# Side-chain replacements in a minibinder for a bacterial transcriptional activator domain

The target is a bacterial transcriptional activator domain-containing protein from Haloechinothrix salitolerans.

Target sequence: MEAAQALDALLRDYHAKLAPDLDEAWLEAEREHLHQQVIGAMRALMSCHDEYEERKLATLDAIRALDPTNEALYREIIRTQARLGRHDAIDDTLDLLKRELDKLDERPSSEILQLARSLRSQQYER

Starting binder sequence: SEYAKKILMNVIEHAERIIERVAERLNEEDRKEVEKEFEEILEEKGGKVLEEEDPEELIYAMAMFISALLKLLRKVLELYKRER

Here is the predicted structure of the unmutated complex.
């Protein structure tokens, strides 16, 4: 799969924002904008080809690390975890989101908390 | 594919802004080399993205383009560090 290999290579090559050691005001905005475009490209590339759920989870986690306060990524991760039968990992994923949002003095939305509760209740269905 | 082309154009726009700002500080030789490399990436890899209609080949072309452009930008910003 040439496309999947290309996405994997991009993820390995791009693991941080551009030139993080260079402290220039003009660069901060451009670095951030470019970062968001690269993340958008990675997400588009991921959605355009067929991946096994396990590989999808690894790819999602790599993208999550590049954009660690984006709840949409965490929601997709916990949905994928549930589909793989890994419901016990959902709490760890939420803890990670909480820790990242705490850095911004923010809290996880009620939406992701409700989703997590729903996915876990499917495991313990009565 | 219209979405992929949009991403391509946006990435090019921001890369161009970085290159232009750095070029103001570079000597003529370095500036010409950077501009030449940028044009080569746009022609060769950017052209491939614009030509591809097969989704798998489009994904591959886009990933290769972004990788090449990021490599150039890292080089450009290293030159910038040395000139300031």
């Amino acid at each position: 799969m040439e496309a999947a290999q290309a996405l994997d290579a991009l993820l390995r090559d791009y693991h941080a924002k551009l030139a993080p050691d260079l402290d220039e005001a003009w660069l901060e905005a451009e670095r951030e904008h470019l970062h968001q475009q690269v993340i958008g490209a990675m997400r588009a590339l991921m959605s355009c080809h067929d991946e096994y759920e396990e590989r999808k989870l690894a790819t999602l986690d790599a993208i999550r690390a590049l954009d660690p306060t984006n709840e949409a990524l965490y929601r997709e991760i916990i949905r994928t975890q549930a589909r793989l039968g890994r419901h016990d990992a959902i709490d760890d994923t939420l803890d990670l989101l909480k820790r990242e949002l705490d850095k911004l003095d923010e809290r996880p939305s009620s939406e992701i908390l409700q989703l997590a509760r729903s996915l876990r209740s499917q495991q313990y269905e009565r | 594919s219209e979405y992929a082309k949009k991403i391509l154009m946006n990435v090019i726009e921001h890369a161009e802004r970085i290159i232009e700002r750095v070029a103001e500080r570079l000597n003529e030789e370095d500036r010409k080399e950077v501009e030449k490399e940028f044009e080569e990436i746009l022609e060769e890899k950017g052209g491939k993205v614009l030509e591809e209609e097969d989704p798998e080949e489009l994904i591959y072309a886009m990933a290769m383009f972004i990788s090449a452009l990021l490599k150039l930008l890292r080089k450009v910003l290293e030159l910038y560090k040395r000139e300031r």

All structures and binding effects described here are computed, and none has been measured.

## Helix 3 and the middle of helix 1

The first candidate carries E56R/I59S/L77E in binder helix 3. E56 grazes target M1, A3 and H49, I59 rests against target A3, L45, C48 and H49, and L77 sits among target L18, A19, L22 and L27. The variant is predicted to perform far worse than the starting design, which remains the template, meaning the best design so far. R56 stays peripheral, S59 hydrogen-bonds to target H49, and E77 bonds to the target A19 backbone but leaves L18 and L27. Lost hydrophobic packing is a likely cause, though the replacements cannot be judged separately.

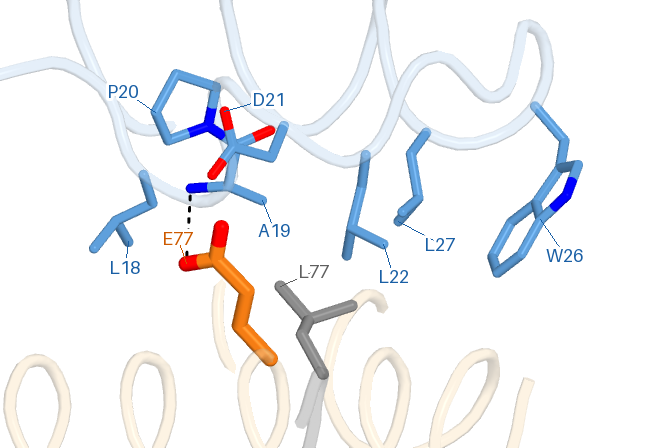
L77E near target L18, A19, L22 and L27, with the old side chain gray, the new one orange and target residues blue. Dashes in these pictures mark polar contacts in a single prediction; the description keeps to bonds found in a majority of the models.

In H14L/Y60V/K81R, the outgoing H14 hydrogen-bonds to target E30 and touches H33, Y60 lies against target E2 and A6, and K81 forms a salt bridge with target D21 beside L22. This candidate is expected to associate more readily and becomes the template. L14 meets target H33 and L34, V60 meets M1 and A3, and R81 only brushes L22. New nonpolar contacts may outweigh the lost polar ones, but no single replacement can be credited.

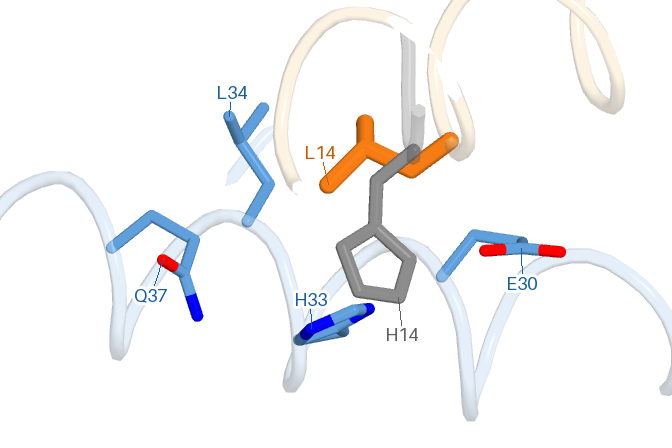
H14L with target E30, H33, L34 and Q37.

L14F enlarges the new leucine beside target H33 and L34. Predicted binding is lower. F14 keeps both neighbors and reaches target Q37, but binder V11 loses target L34, suggesting that the ring disturbs nearby packing.

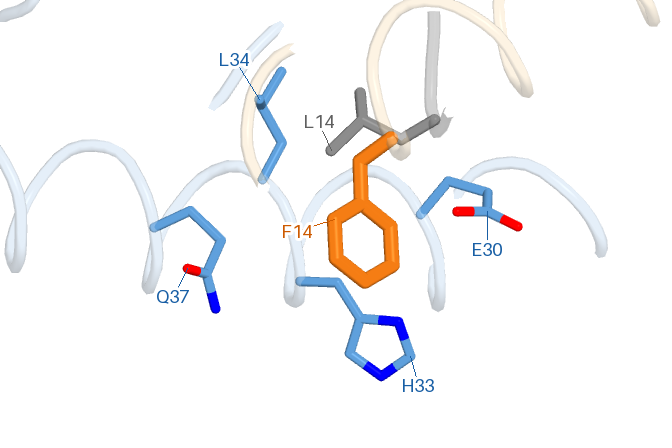
L14F with target E30, H33, L34 and Q37.

## Packing along helices 1 and 3

I7L/I18L/R81E alters I7, which touches target G40, I18, which lies against target W26, L27 and E30, and R81, at the fringe of target L22. The computed affinity declines. L7 moves to target A41, L18 loses W26, and E81 contacts L22, while binder N10 gives up its hydrogen bond to target Q37. Changed branching in helix 1 may spoil the fit, although the new charge at 81 could also contribute.

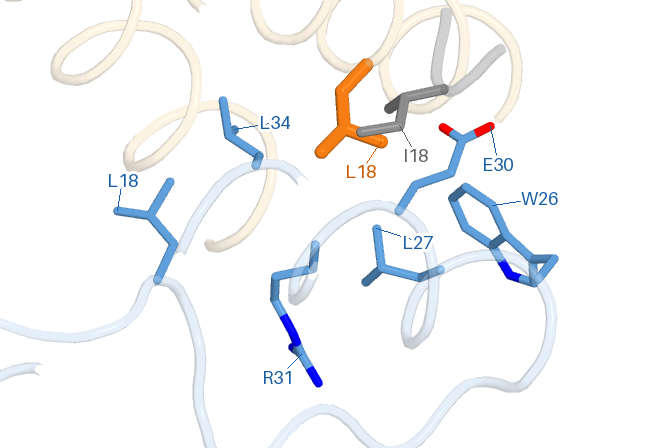
I18L with target W26, L27, E30 and L34.

L73Y replaces a leucine that contacts target L18. Modelled binding deteriorates relative to the template. Y73 retains L18 and adds target L34, but the binder loses contact from Y3 to target G40 and from N10 to target Q37. The larger ring may displace helix 1.

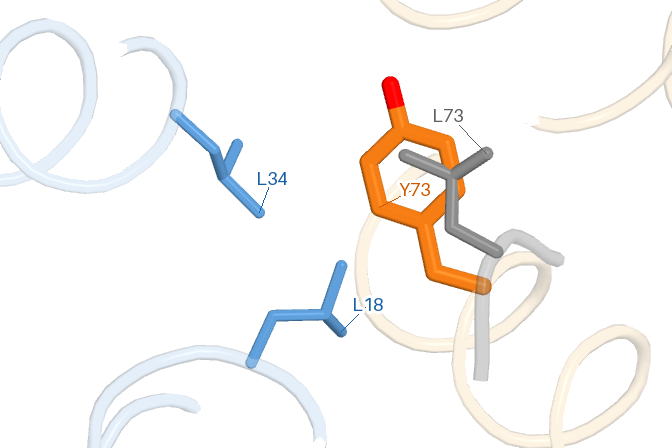
L73Y with target L18 and L34.

I59Y changes an isoleucine that, in the template, rests on target A44, L45 and C48. The variant is predicted to be an improved binder and becomes the template. Y59 has the same partners, while binder I7 gains target A41 and V60 gains target A6. The ring plausibly covers this nonpolar patch more fully and helps its neighbors settle.

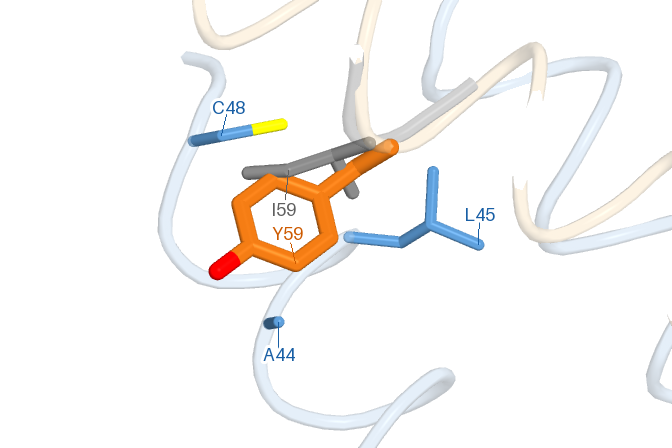
I59Y with target A44, L45 and C48.

## Helix 1 side chains and position 66

I7A shortens the side chain facing target A41. The candidate is predicted to perform far worse than the template. A7 still touches A41, but binder Y3 loses target G40 and I18 loses target W26 and L27. The bulk of isoleucine appears to keep helix 1 seated along its length.

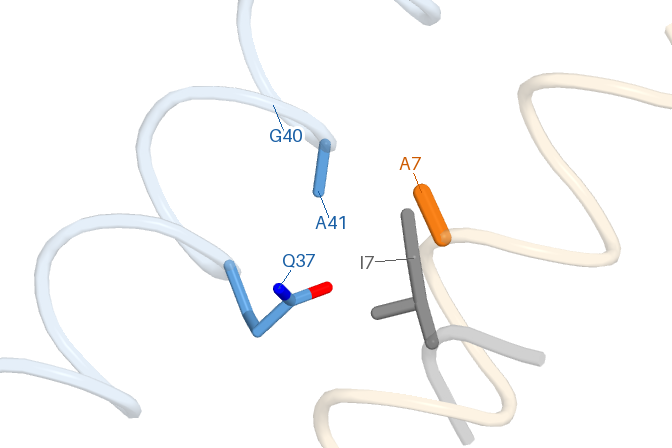
I7A with target Q37, G40 and A41.

I18D puts an acid in place of the isoleucine against target W26, L27 and E30. The variant is expected to associate far less readily, and no reliable bound arrangement emerges. A carboxylate here would probably be stripped of water by hydrophobic neighbors and repelled by target E30.

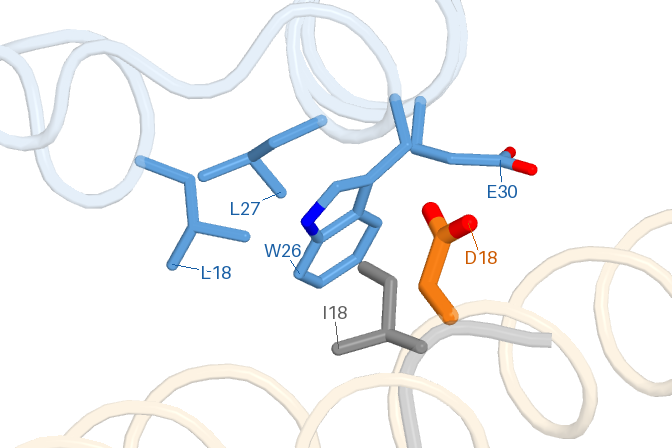
I18D, laid onto the earlier design's pose, with target L18, W26, L27 and E30.

I66L changes a residue only loosely in touch with target L10, V38 and A41. Predicted binding is steady, and the template is kept. L66 settles against target L10 while binder M62 loses target A41, so the changes may offset each other.

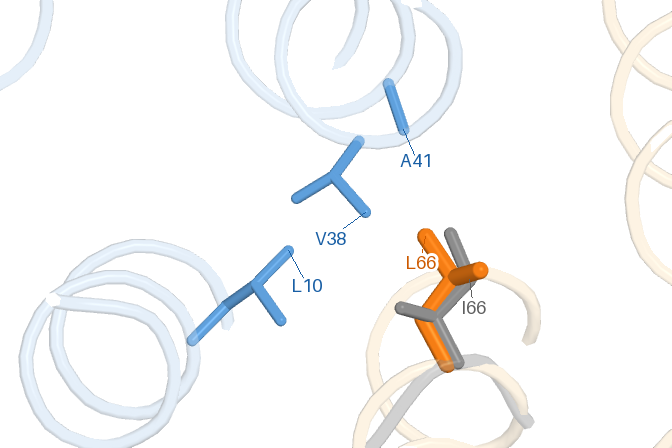
I66L with target L10, V38 and A41.

L14R/I18R/R81K replaces L14 beside target H33 and L34, I18 beside target W26, L27 and E30, and R81, now faintly contacting target D21. The computed affinity declines sharply, and the binder cannot be placed with confidence. Long, charged side chains probably fit poorly into the helix 1 face. That agrees with I18D, but this candidate does not isolate position 18.

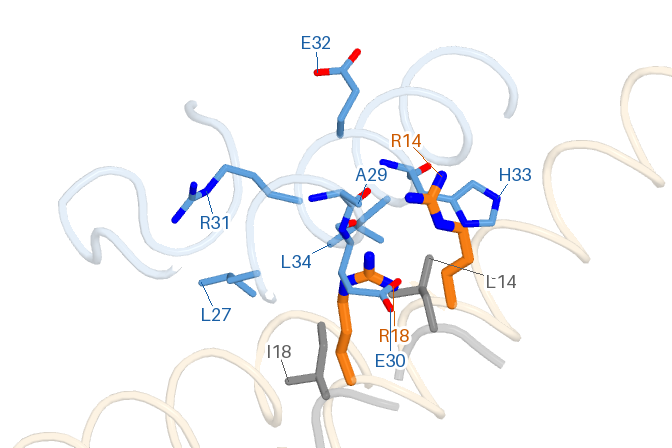
L14R and I18R, laid onto the earlier design's pose, with target L27, E30, H33 and L34.

## Positions 59 and 17

Y59N removes the ring from target A44, L45 and C48. Modelled binding deteriorates. N59 hydrogen-bonds to the target A44 backbone and keeps C48 but loses L45, and binder Y3 and I7 lose contacts nearby. The hydrogen bond seems a poor substitute for broad nonpolar coverage.

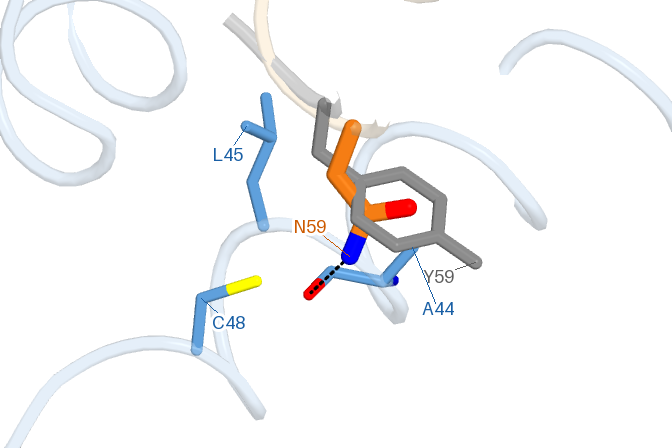
Y59N with target A44, L45 and C48.

R17K exchanges the arginine that forms a salt bridge with target E30. The variant is predicted to be equivalent to the template and is not adopted. K17 makes only marginal contact with E30, while binder L14 gains contact with it. The salt bridge therefore appears dispensable, at least when the positive charge remains.

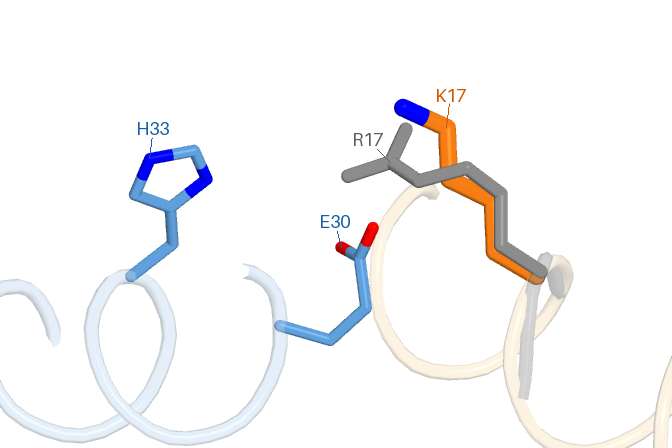
R17K with target E30 and H33.

Y59P again replaces the tyrosine covering target A44, L45 and C48. It is predicted to perform worse than the template. Like asparagine, proline keeps A44 and C48 but misses L45, and binder Y3 and I7 lose the same contacts. The shared pattern points to insufficient reach, although proline may also strain the helix.

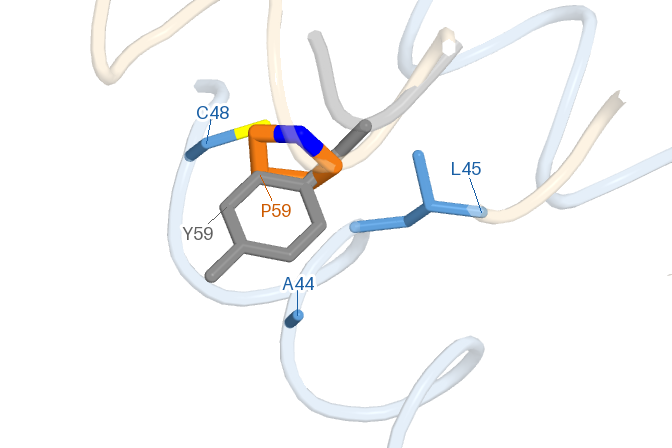
Y59P with target A44, L45 and C48.

## Around target D13 and E30

R74K changes a residue hydrogen-bonded to the backbone of target D13. The candidate is expected to associate as readily as the template, which is kept. K74 makes the same bond, so either basic side chain seems adequate.

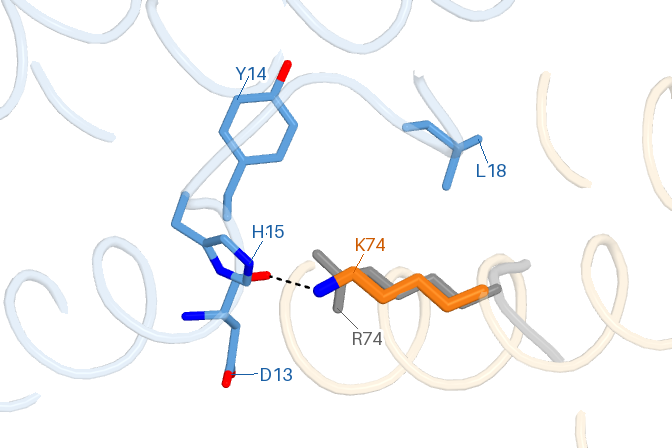
R74K with target D13, Y14, H15 and L18.

L70I alters the leucine against target Y14 and L34. Predicted binding is steady, and the replacement is not carried forward. I70 keeps Y14 and loses L34, while binder I66 gains target L10 and K71 forms a salt bridge with target D13, perhaps compensating.

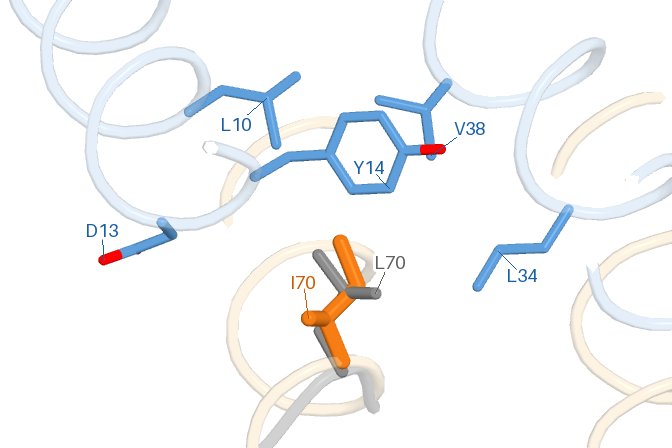
L70I with target L10, D13, Y14, L34 and V38.

L14D introduces an acid where leucine contacts target H33 and L34. The computed affinity holds steady, leaving the template unchanged. D14 retains both contacts and hydrogen-bonds to H33 and the L34 backbone, which may offset its proximity to the like charge of target E30. Position 14 thus appears not to require a hydrophobic residue.

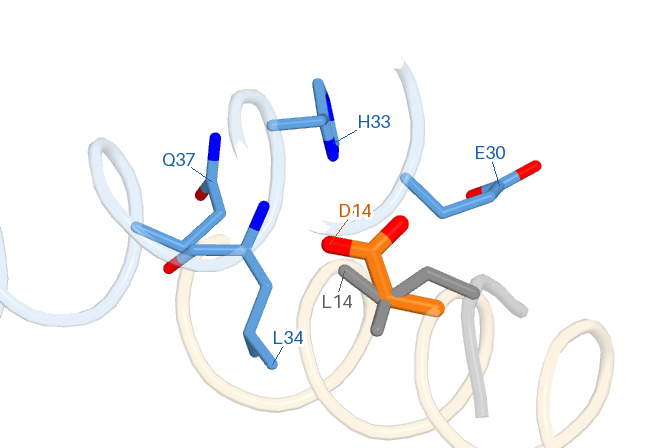
L14D with target E30, H33, L34 and Q37.

L70Y places a ring where leucine meets target Y14 and L34. Modelled binding stays level with the template, which is retained. Y70 contacts target D13, Y14 and L18 and hydrogen-bonds to the A16 backbone, while binder R74 loses its bond to target D13. The site seems to have room for a ring, with gains and losses balancing.

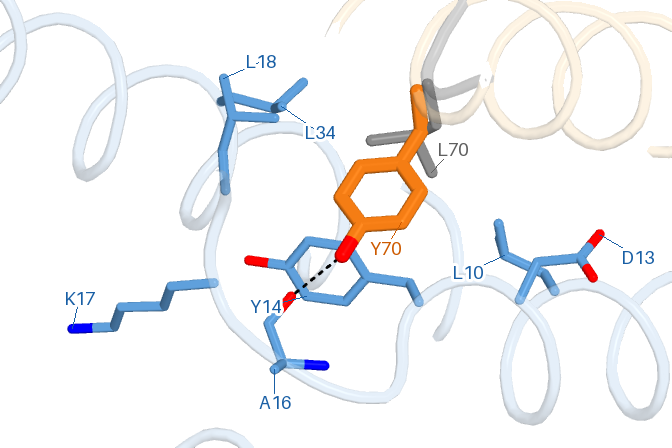
L70Y with target D13, Y14, A16, L18 and L34.

I7V/R17F/V22R replaces I7 at target A41, R17 in its salt bridge with target E30, and V22 at target W26. The variant is predicted to be a severely compromised binder. Its pose shifts: V7 meets target Q37, F17 lies against target L22, W26 and L27, and R22 pairs with target D21. Binder Y3 loses target G40 and A44, and binder E13 approaches the like charge of target E30. The new contacts apparently fail to make up for the original register, though the responsible replacement is unclear.

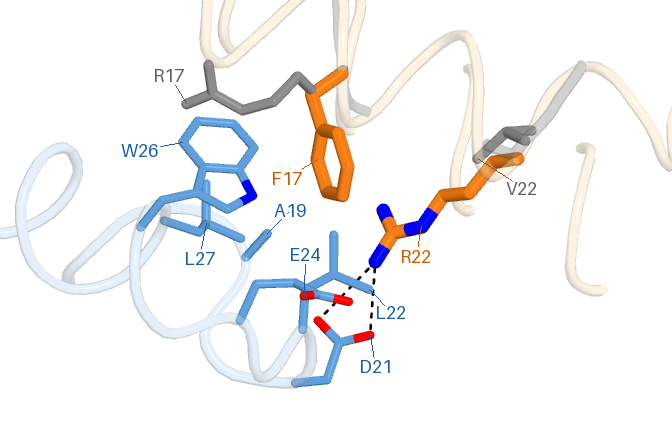
R17F and V22R, with the old binder laid onto the new pose, near target D21, L22, W26 and L27.

## The resulting interface

The best design carries H14L/I59Y/Y60V/K81R. It is predicted to bind far better than the starting design, with a confidently modelled interface.

Final binder sequence: SEYAKKILMNVIELAERIIERVAERLNEEDRKEVEKEFEEILEEKGGKVLEEEDPEELYVAMAMFISALLKLLRKVLELYRRER

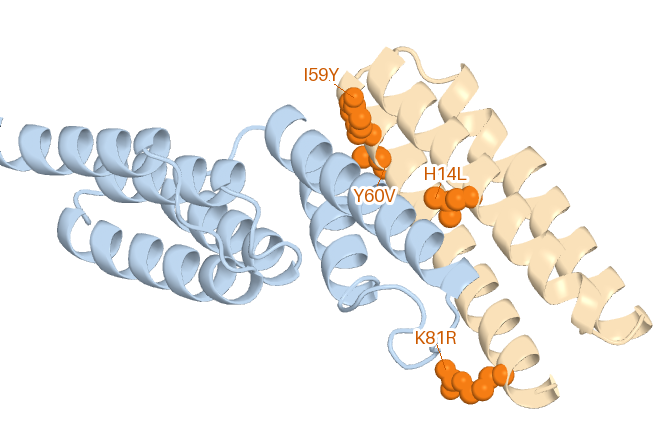
The whole final complex, with the target pale blue, the binder pale orange and side chains that differ from the start as orange spheres.

The predictions favor close nonpolar packing from binder helices 1 and 3. The clearest preferences are isoleucine at 7 against target A41, isoleucine at 18 against target W26 and L27, and tyrosine at 59 across target A44, L45 and C48. Leucine is preferred to tyrosine at 73. L77 also sits in a hydrophobic cluster, but is changed only in combination, as are positions 60 and 81.

Other binder sites appear more tolerant. Position 14 accepts leucine or aspartate, 66 isoleucine or leucine, and 70 leucine, isoleucine or tyrosine, while 17 and 74 accept arginine or lysine. The predictions argue against shrinking 7 or 59, putting charge at 18, and adding the tested rings at 14 or 73. On this target, a new hydrogen bond or salt bridge is not expected to rescue a design that gives up its main hydrophobic contacts.